The starting design is a nanobody modelled against thymidine kinase from Stutzerimonas stutzeri. All structures and binding effects here are computed estimates, which only experiments could confirm.

Target sequence: MKLEIIRGPAMSGKTTKLQEILRNAGDKGASIMAGVWSPGSLARSVERIASGSLVTTITIDDCSASQLKMLEKVCKASRWPGVTIYAVEAA

Starting nanobody: QVQLVESGGGLVQPGGRLRLSCAASGFPLSIYIVQWYRQSPGTERELVAAISPSGSRTDYGDSVKGRFTISRDNAKTTVYLEMNSLKPEDTATYYCSAPGPYRDYWGRGTQVTVSS

Backbone model:
């Protein structure tokens, strides 16, 4: 998987950009709201979604620093190279 | 209340057929990927099949390709797994699941037993 991190202050249009990415992905997209997940459970959910070979795009809004570090670790494994994660860092 | 409920499991002879259903209530299943997993005692959960929100794209685990068919009827908020040419190694608890934005949704499972 590839990881694209979207950074910026609150109300800078990060969520709007993420929503546009998800809309453009259509039937190949999945979305996660990071705030209720542990870093480990978030990583497991992302891998589960990617393993089905149906998704090219996963959007993750409102990520903490620890969640982003875990996502970076998972993405280094180079599994599911056709999947891109777009993650918005929480302000 | 959000709920996924599997049905259609049972005991069947080798070479037999079963059709599993996964019915959703309390959320719009039609906009989510749905996956079937299975698990035998002492093993890890295995992805069996997956279907895109529209139903136009499907994928299967290697062990079931050509024998199982996943489909969906979004008007009924239901996903199906048609299982043909069943083998003893298909014996497991079968779970449907949908990844949502706030949590993964899982059914309670339905037992499939393939035995002579």

Numbering runs sequentially along each chain rather than following an antibody scheme. Residues belong to the binder unless marked as the target's.

In CDR2, Ser52, Ser54 and Ser56 hydrogen-bond to target Asp27, while Arg57 and Asp59 lie against the loop around target Leu54. Gln35, Tyr37, Ser97, Asp104 and Trp106 gather around Arg48 on a target helix, and CDR3 also reaches target Met33 and Trp37. Each step edits the incumbent, the best design so far.

## Step 1: Two serines in CDR3

What do Gly100Ser and Tyr102Ser do together?

Prediction: Computed binding drops sharply. Gly100 grazes target Trp37 and Tyr102 rests on target Met33, but the variant has no reliable pose. Lost flexibility or lost aromatic packing could be responsible.

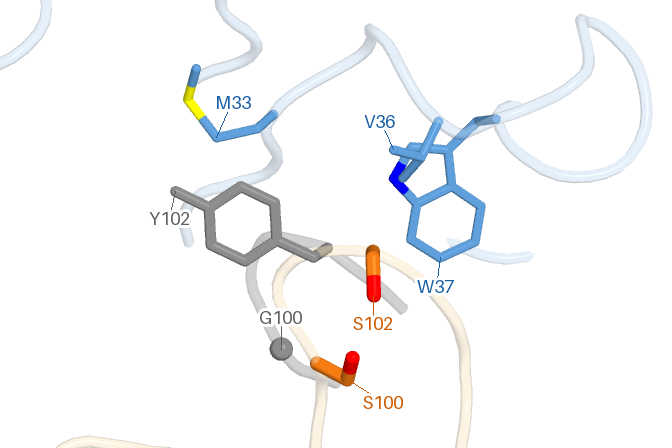
Gly100Ser and Tyr102Ser, overlaid on the incumbent's pose, with old side chains gray, new ones orange, and target Met33, Val36 and Trp37 blue. Each close-up shows one of several predicted models, with close polar atoms joined by dashes; the text goes by what most predictions agree on, which may be fewer bonds.

## Step 2: Positions 59 and 105

How does Asp59Thr with Tyr105His fare?

Prediction: Computed binding is essentially unchanged, so the incumbent stays. Thr59 trades aspartate's hydrogen bond to target Ser53 for one to the backbone of target Gly52, and still touches target Leu54. Neither residue at 105 makes steady contact.

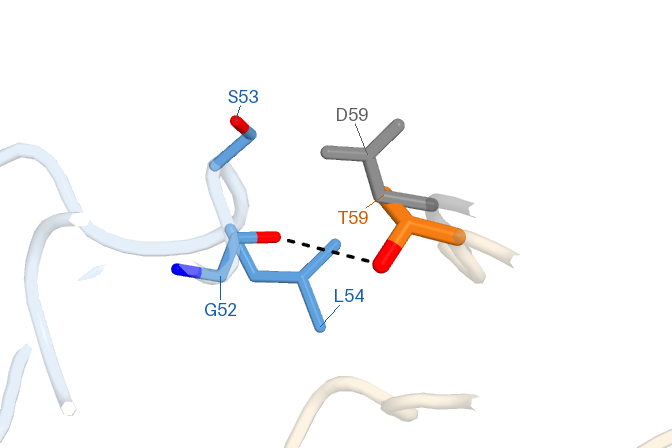
Asp59Thr beside target Gly52, Ser53 and Leu54.

## Step 3: Valine at 59

What about Asp59Val alone?

Prediction: Predicted binding is much weaker. The model cannot place this variant with confidence. Valine resembles threonine in shape but lacks its hydroxyl, suggesting that this site needs a side chain able to hydrogen-bond.

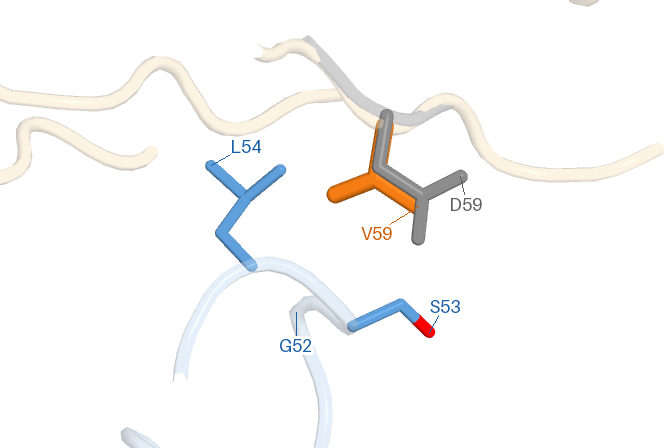
Asp59Val, overlaid on the incumbent's pose, near target Gly52, Ser53 and Leu54.

## Step 4: Positions 57 and 100

What follows from Arg57Pro and Gly100Asn?

Prediction: The pair is expected to hurt badly. Arg57 lies against target Lys28 and Leu54, bonding to the latter's backbone, while the variant finds no dependable pose. Both edits restrict the backbone, and either could be the cause.

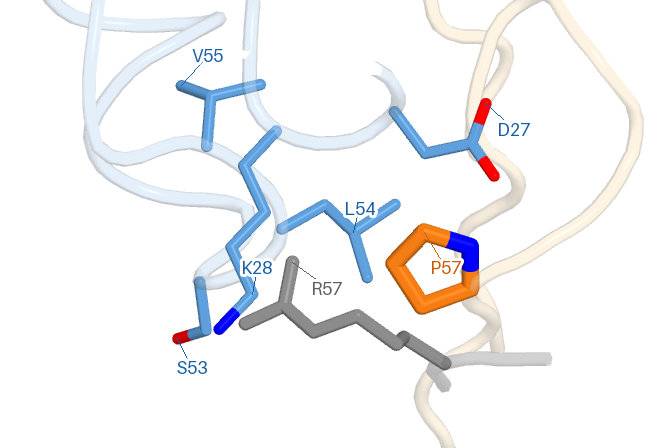
Arg57Pro near target Asp27, Lys28 and Leu54.

## Step 5: Positions 56 and 99

How do Ser56Arg and Pro99Tyr compare?

Prediction: Computed binding goes up, and both edits enter the incumbent. Pro99 touches target Ile49, whereas Tyr99 covers target Arg48 too. Arg56 gives up serine's hydrogen bond to target Asp27, and Ser97 loses its bond to target Arg48. An aromatic ring suits arginine's flat, charged end and plausibly outweighs these losses, though the edits are not separated.

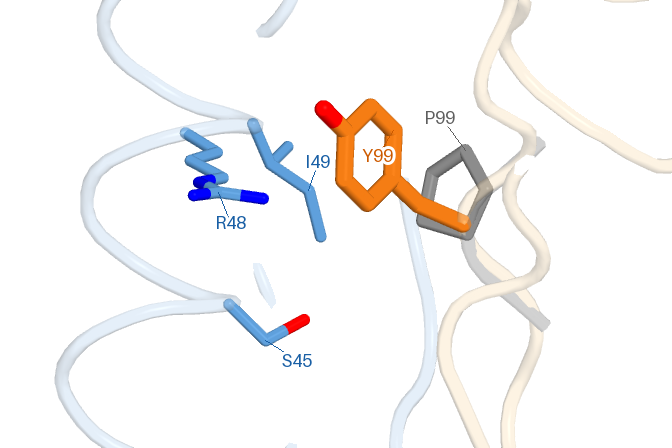
Pro99Tyr beside target Ser45, Arg48 and Ile49.

## Step 6: Proline at 52

What does Ser52Pro do in CDR2?

Prediction: Computed binding falls steeply. Pro52 touches target Leu54 but cannot donate serine's hydrogen bond to target Asp27. Ser54 also loses its backbone bond to that aspartate, so the disruption probably spreads along the loop.

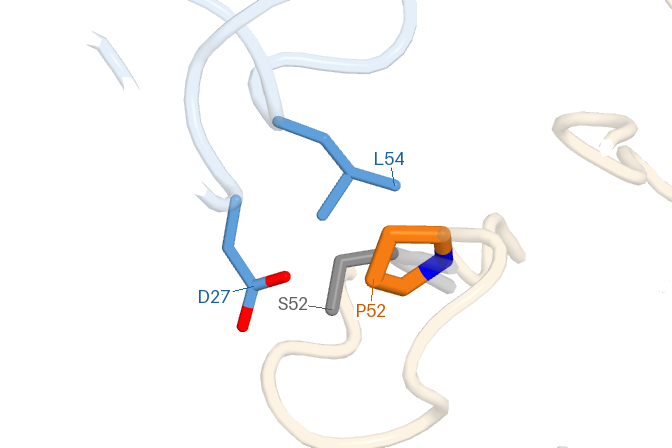
Ser52Pro with target Asp27 and Leu54.

## Step 7: Positions 33 and 99

What happens with Ile33Leu and Tyr99Asn?

Prediction: Much weaker binding is predicted. In the incumbent, CDR1's Ile33 meets target Val55 and Tyr99 covers target Arg48 and Ile49. The variant's pose is uncertain, so the loss of the ring is only a possible explanation.

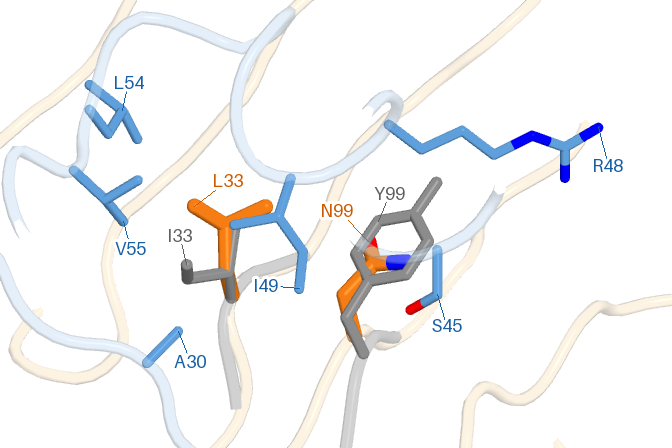
Ile33Leu and Tyr99Asn, overlaid on the incumbent's pose, near target Arg48, Ile49 and Val55.

## Step 8: Arginine at 54

How does Ser54Arg fare?

Prediction: It is expected to hurt. Ser54 bonds to target Asp27 through both backbone and side chain, while Arg54 only brushes it. A short hydroxyl group apparently fits here better than a long chain of opposite charge to the aspartate.

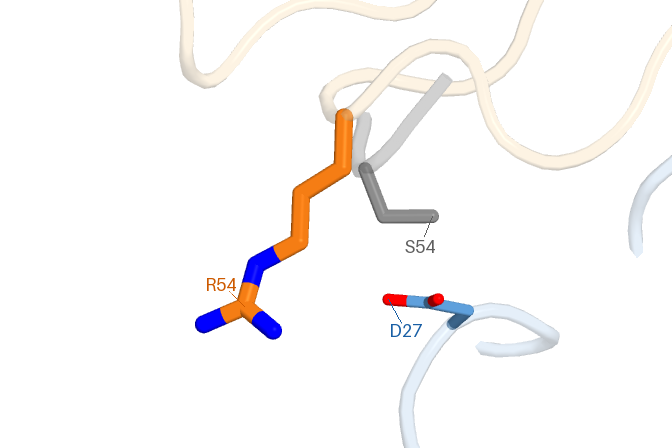
Ser54Arg next to target Asp27.

## Step 9: Positions 99 and 103

What comes of Tyr99Pro with Arg103His?

Prediction: Predicted binding weakens greatly. Pro99 still touches target Arg48 and Ile49, and residue 103 remains at the fringe of target Trp37. Ile33 slips off target Val55 and Ala50 off target Gly52, hinting at a shifted fit, but these contacts hardly explain so large a loss.

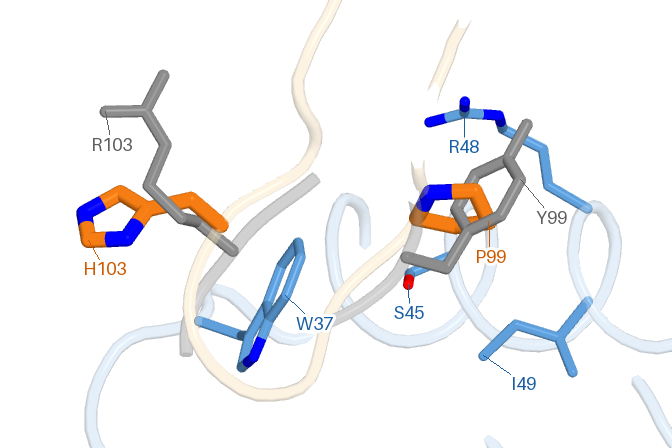
Tyr99Pro and Arg103His near target Trp37, Arg48 and Ile49.

## Step 10: Lysine at 53

What does Pro53Lys change?

Prediction: Predicted binding is stronger, and Lys53 is carried forward. Proline scarcely reaches target Asp27. Lysine lies against it, bonds to it through the main chain, and hydrogen-bonds to the backbones of target Gly26 and Gly29. The gain likely comes from supplying donors that proline lacks: a backbone NH and a terminal amine.

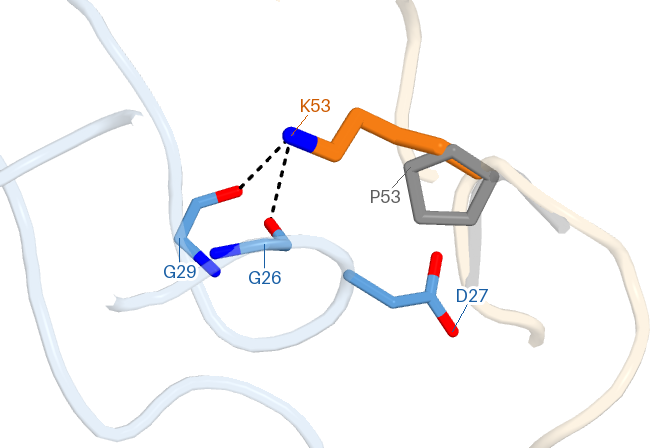
Pro53Lys beside target Gly26, Asp27 and Gly29.

## Step 11: Positions 52 and 99

How do Ser52Glu and Tyr99Phe perform?

Prediction: Computed binding goes far down. Glu52 replaces a hydrogen bond with a negative charge beside target Asp27, and Lys53 and Ser54 lose their backbone bonds to it. Phe99 keeps tyrosine's packing partners, making repulsion the likelier cause, although the missing hydroxyl may contribute.

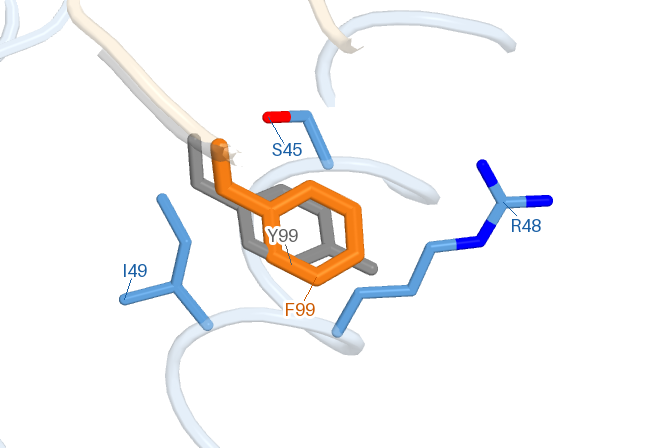
Tyr99Phe with target Ser45, Arg48 and Ile49.

## Step 12: Threonine at 54

What is the effect of Ser54Thr?

Prediction: Computed binding holds about level, and Ser54 stays. Threonine preserves both hydrogen bonds to target Asp27 and adds some packing, while Arg57 comes near the like charge of target Lys28. The hydroxyl seems to be what counts.

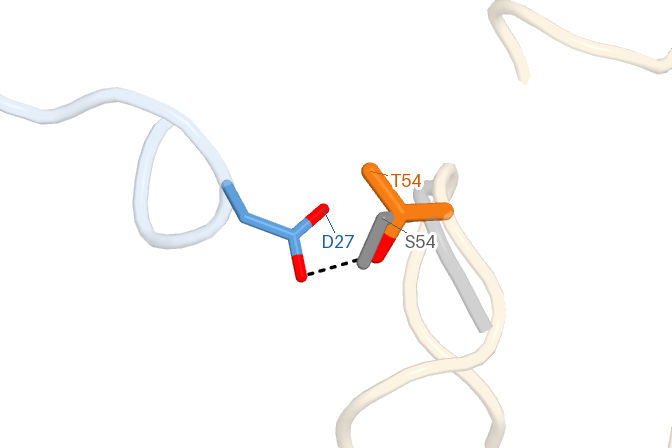
Ser54Thr next to target Asp27.

## Step 13: Positions 59 and 104

What do Asp59Gly and Asp104Lys do?

Prediction: Together they are expected to hurt severely. Lys104 still touches target Trp37 but loses the hydrogen bond to target Ser45 and brings positive charge near target Arg48. Position 59 makes only light contact before and after. Repulsion is plausible, though glycine's share is unknown.

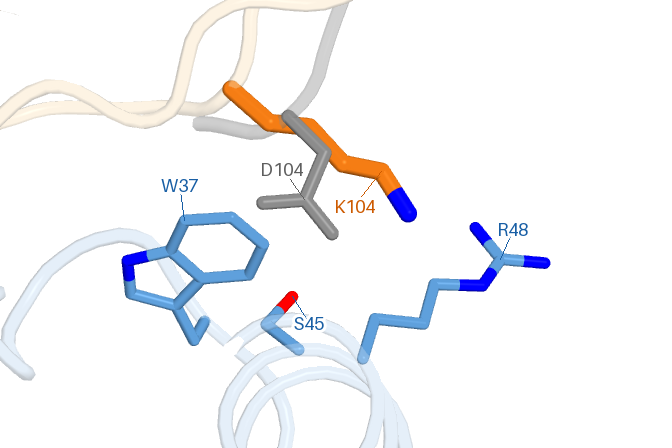
Asp104Lys near target Trp37, Ser45 and Arg48.

## Step 14: Positions 100 and 102

How does Gly100Pro with Tyr102His fare?

Prediction: Computed binding goes down. Pro100 settles against target Ser31, and His102 gives up tyrosine's packing on target Met33. Pro101 loses its backbone bond to that methionine, while Asp104 swaps its bond to target Ser45 for a salt bridge with target Arg44. CDR3 appears to rearrange unfavorably.

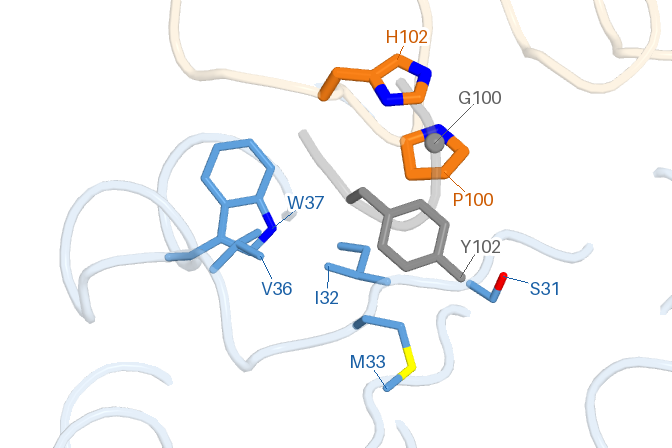
Gly100Pro and Tyr102His near target Ser31, Met33 and Trp37.

## Step 15: Alanine at 100

What about Gly100Ala by itself?

Prediction: Predicted binding is far weaker. Alanine turns a glancing contact with target Ile32 into packing, and Asp104 gains a salt bridge with target Arg48, although Arg57 nears target Lys28. The contacts do not account for the drop; the loop may need a backbone shape that glycine adopts most easily.

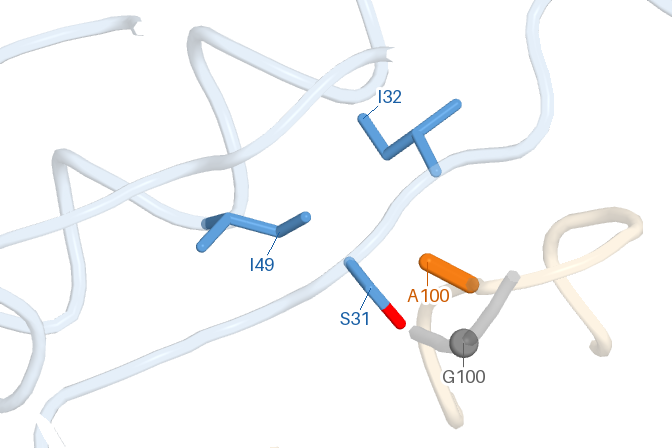
Gly100Ala among target Ser31, Ile32 and Ile49.

## Step 16: Positions 102 and 104

What follows from Tyr102Leu and Asp104Glu?

Prediction: The pair is expected to help, and both edits join the incumbent. Glu104 keeps aspartate's contacts with target Trp37 and Ser45 and adds a salt bridge to target Arg48. Leu102 leaves target Met33 and just grazes target Val36. Glutamate's longer reach may explain the gain, but neither edit is tested alone.

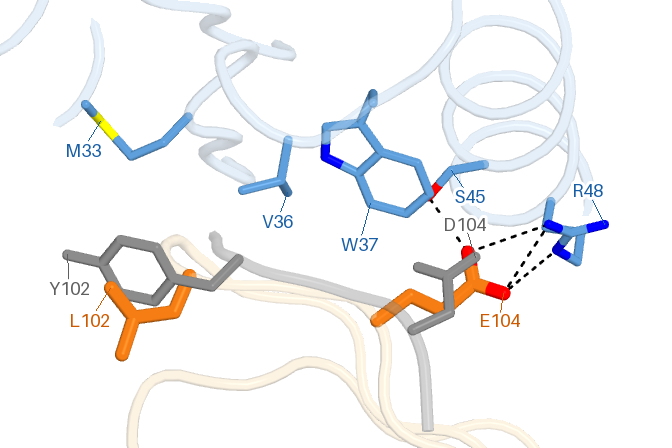
Tyr102Leu and Asp104Glu with target Met33, Val36, Trp37, Ser45 and Arg48.

## Step 17: Two amides

How do Asp59Asn and Glu104Gln compare?

Prediction: Computed binding drops heavily. Neutral Gln104 loses the salt bridge to target Arg48 and the bond to target Ser45. Asn59 shifts its hydrogen bond from target Ser53 to the backbone of target Gly52. Since Thr59 makes that shift harmlessly, suspicion falls mainly on position 104.

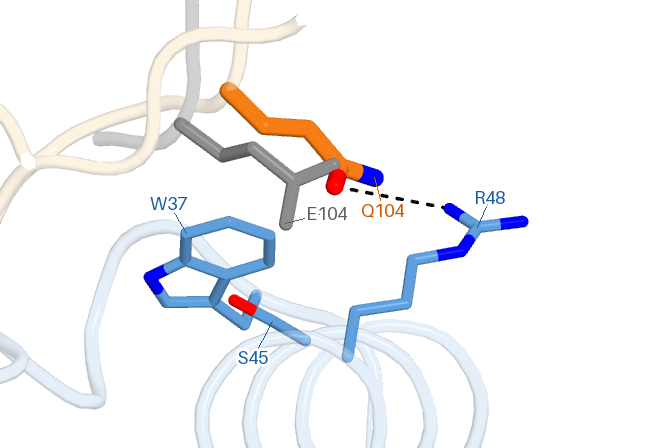
Glu104Gln near target Trp37, Ser45 and Arg48.

## Step 18: Phenylalanine at 57

What does Arg57Phe do?

Prediction: Predicted binding barely moves, so Arg57 remains. Phenylalanine keeps the packing on target Lys28 and adds target Asp27, but loses both the packing and the backbone bond at target Leu54. These changes may roughly cancel.

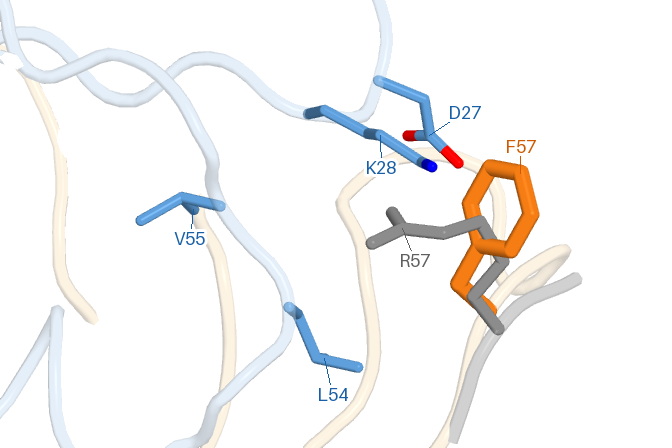
Arg57Phe among target Asp27, Lys28 and Leu54.

## Step 19: Positions 53 and 104

What happens with Lys53Pro and Glu104Asp?

Prediction: Binding is computed to be much weaker. Pro53 forfeits the bonds to target Gly26, Asp27 and Gly29. Asp104 holds the salt bridge to target Arg48 but loses target Ser45. The result agrees with step 10, though both edits may contribute.

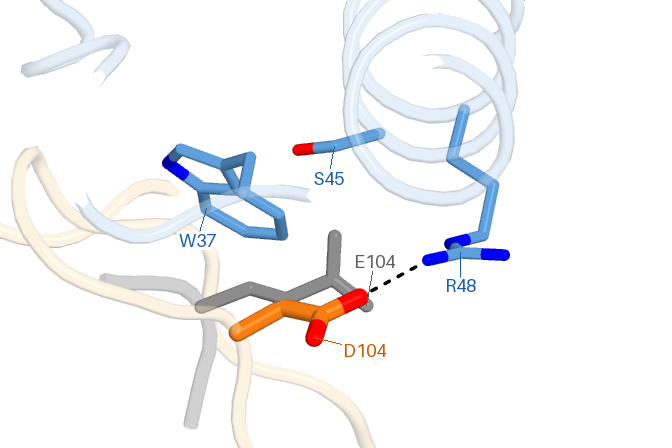
Glu104Asp beside target Trp37, Ser45 and Arg48.

## The resulting design

The best design comes from step 16 and carries Pro53Lys, Ser56Arg, Pro99Tyr, Tyr102Leu and Asp104Glu. Its predicted binding is far stronger than the starting design's, and its interface is modelled with confidence.

Final nanobody: QVQLVESGGGLVQPGGRLRLSCAASGFPLSIYIVQWYRQSPGTERELVAAISKSGRRTDYGDSVKGRFTISRDNAKTTVYLEMNSLKPEDTATYYCSAYGPLREYWGRGTQVTVSS

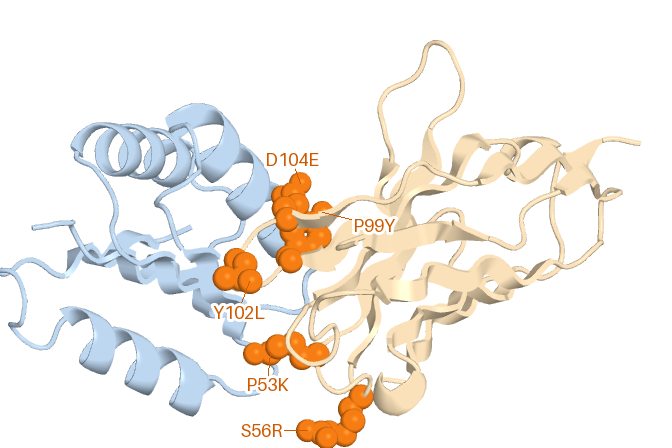
The final complex, with the target pale blue, the binder pale orange, and side chains that differ from the start as orange spheres.

## What this target wants

Around target Asp27, the predictions favor hydrogen-bond donors: serine at 52, lysine at 53, and serine or threonine at 54. Position 57 accepts arginine or phenylalanine against target Lys28. At 59 they favor a polar group, aspartate or threonine, facing the target's Gly52 and Ser53.

Around target Arg48, they favor tyrosine at 99 and glutamate at 104, which also reaches target Ser45 and Trp37, though both preferences rest on paired edits. Glycine at 100 is preferred to every replacement tried, next to the backbone bond between Pro101 and target Met33. Ile33, Gln35 and Ala50 supply further contacts.

The predictions argue against proline at 52 or 53, arginine at 54 and valine at 59. Less directly, they also disfavor an acid at 52 and a neutral or positive side chain at 104.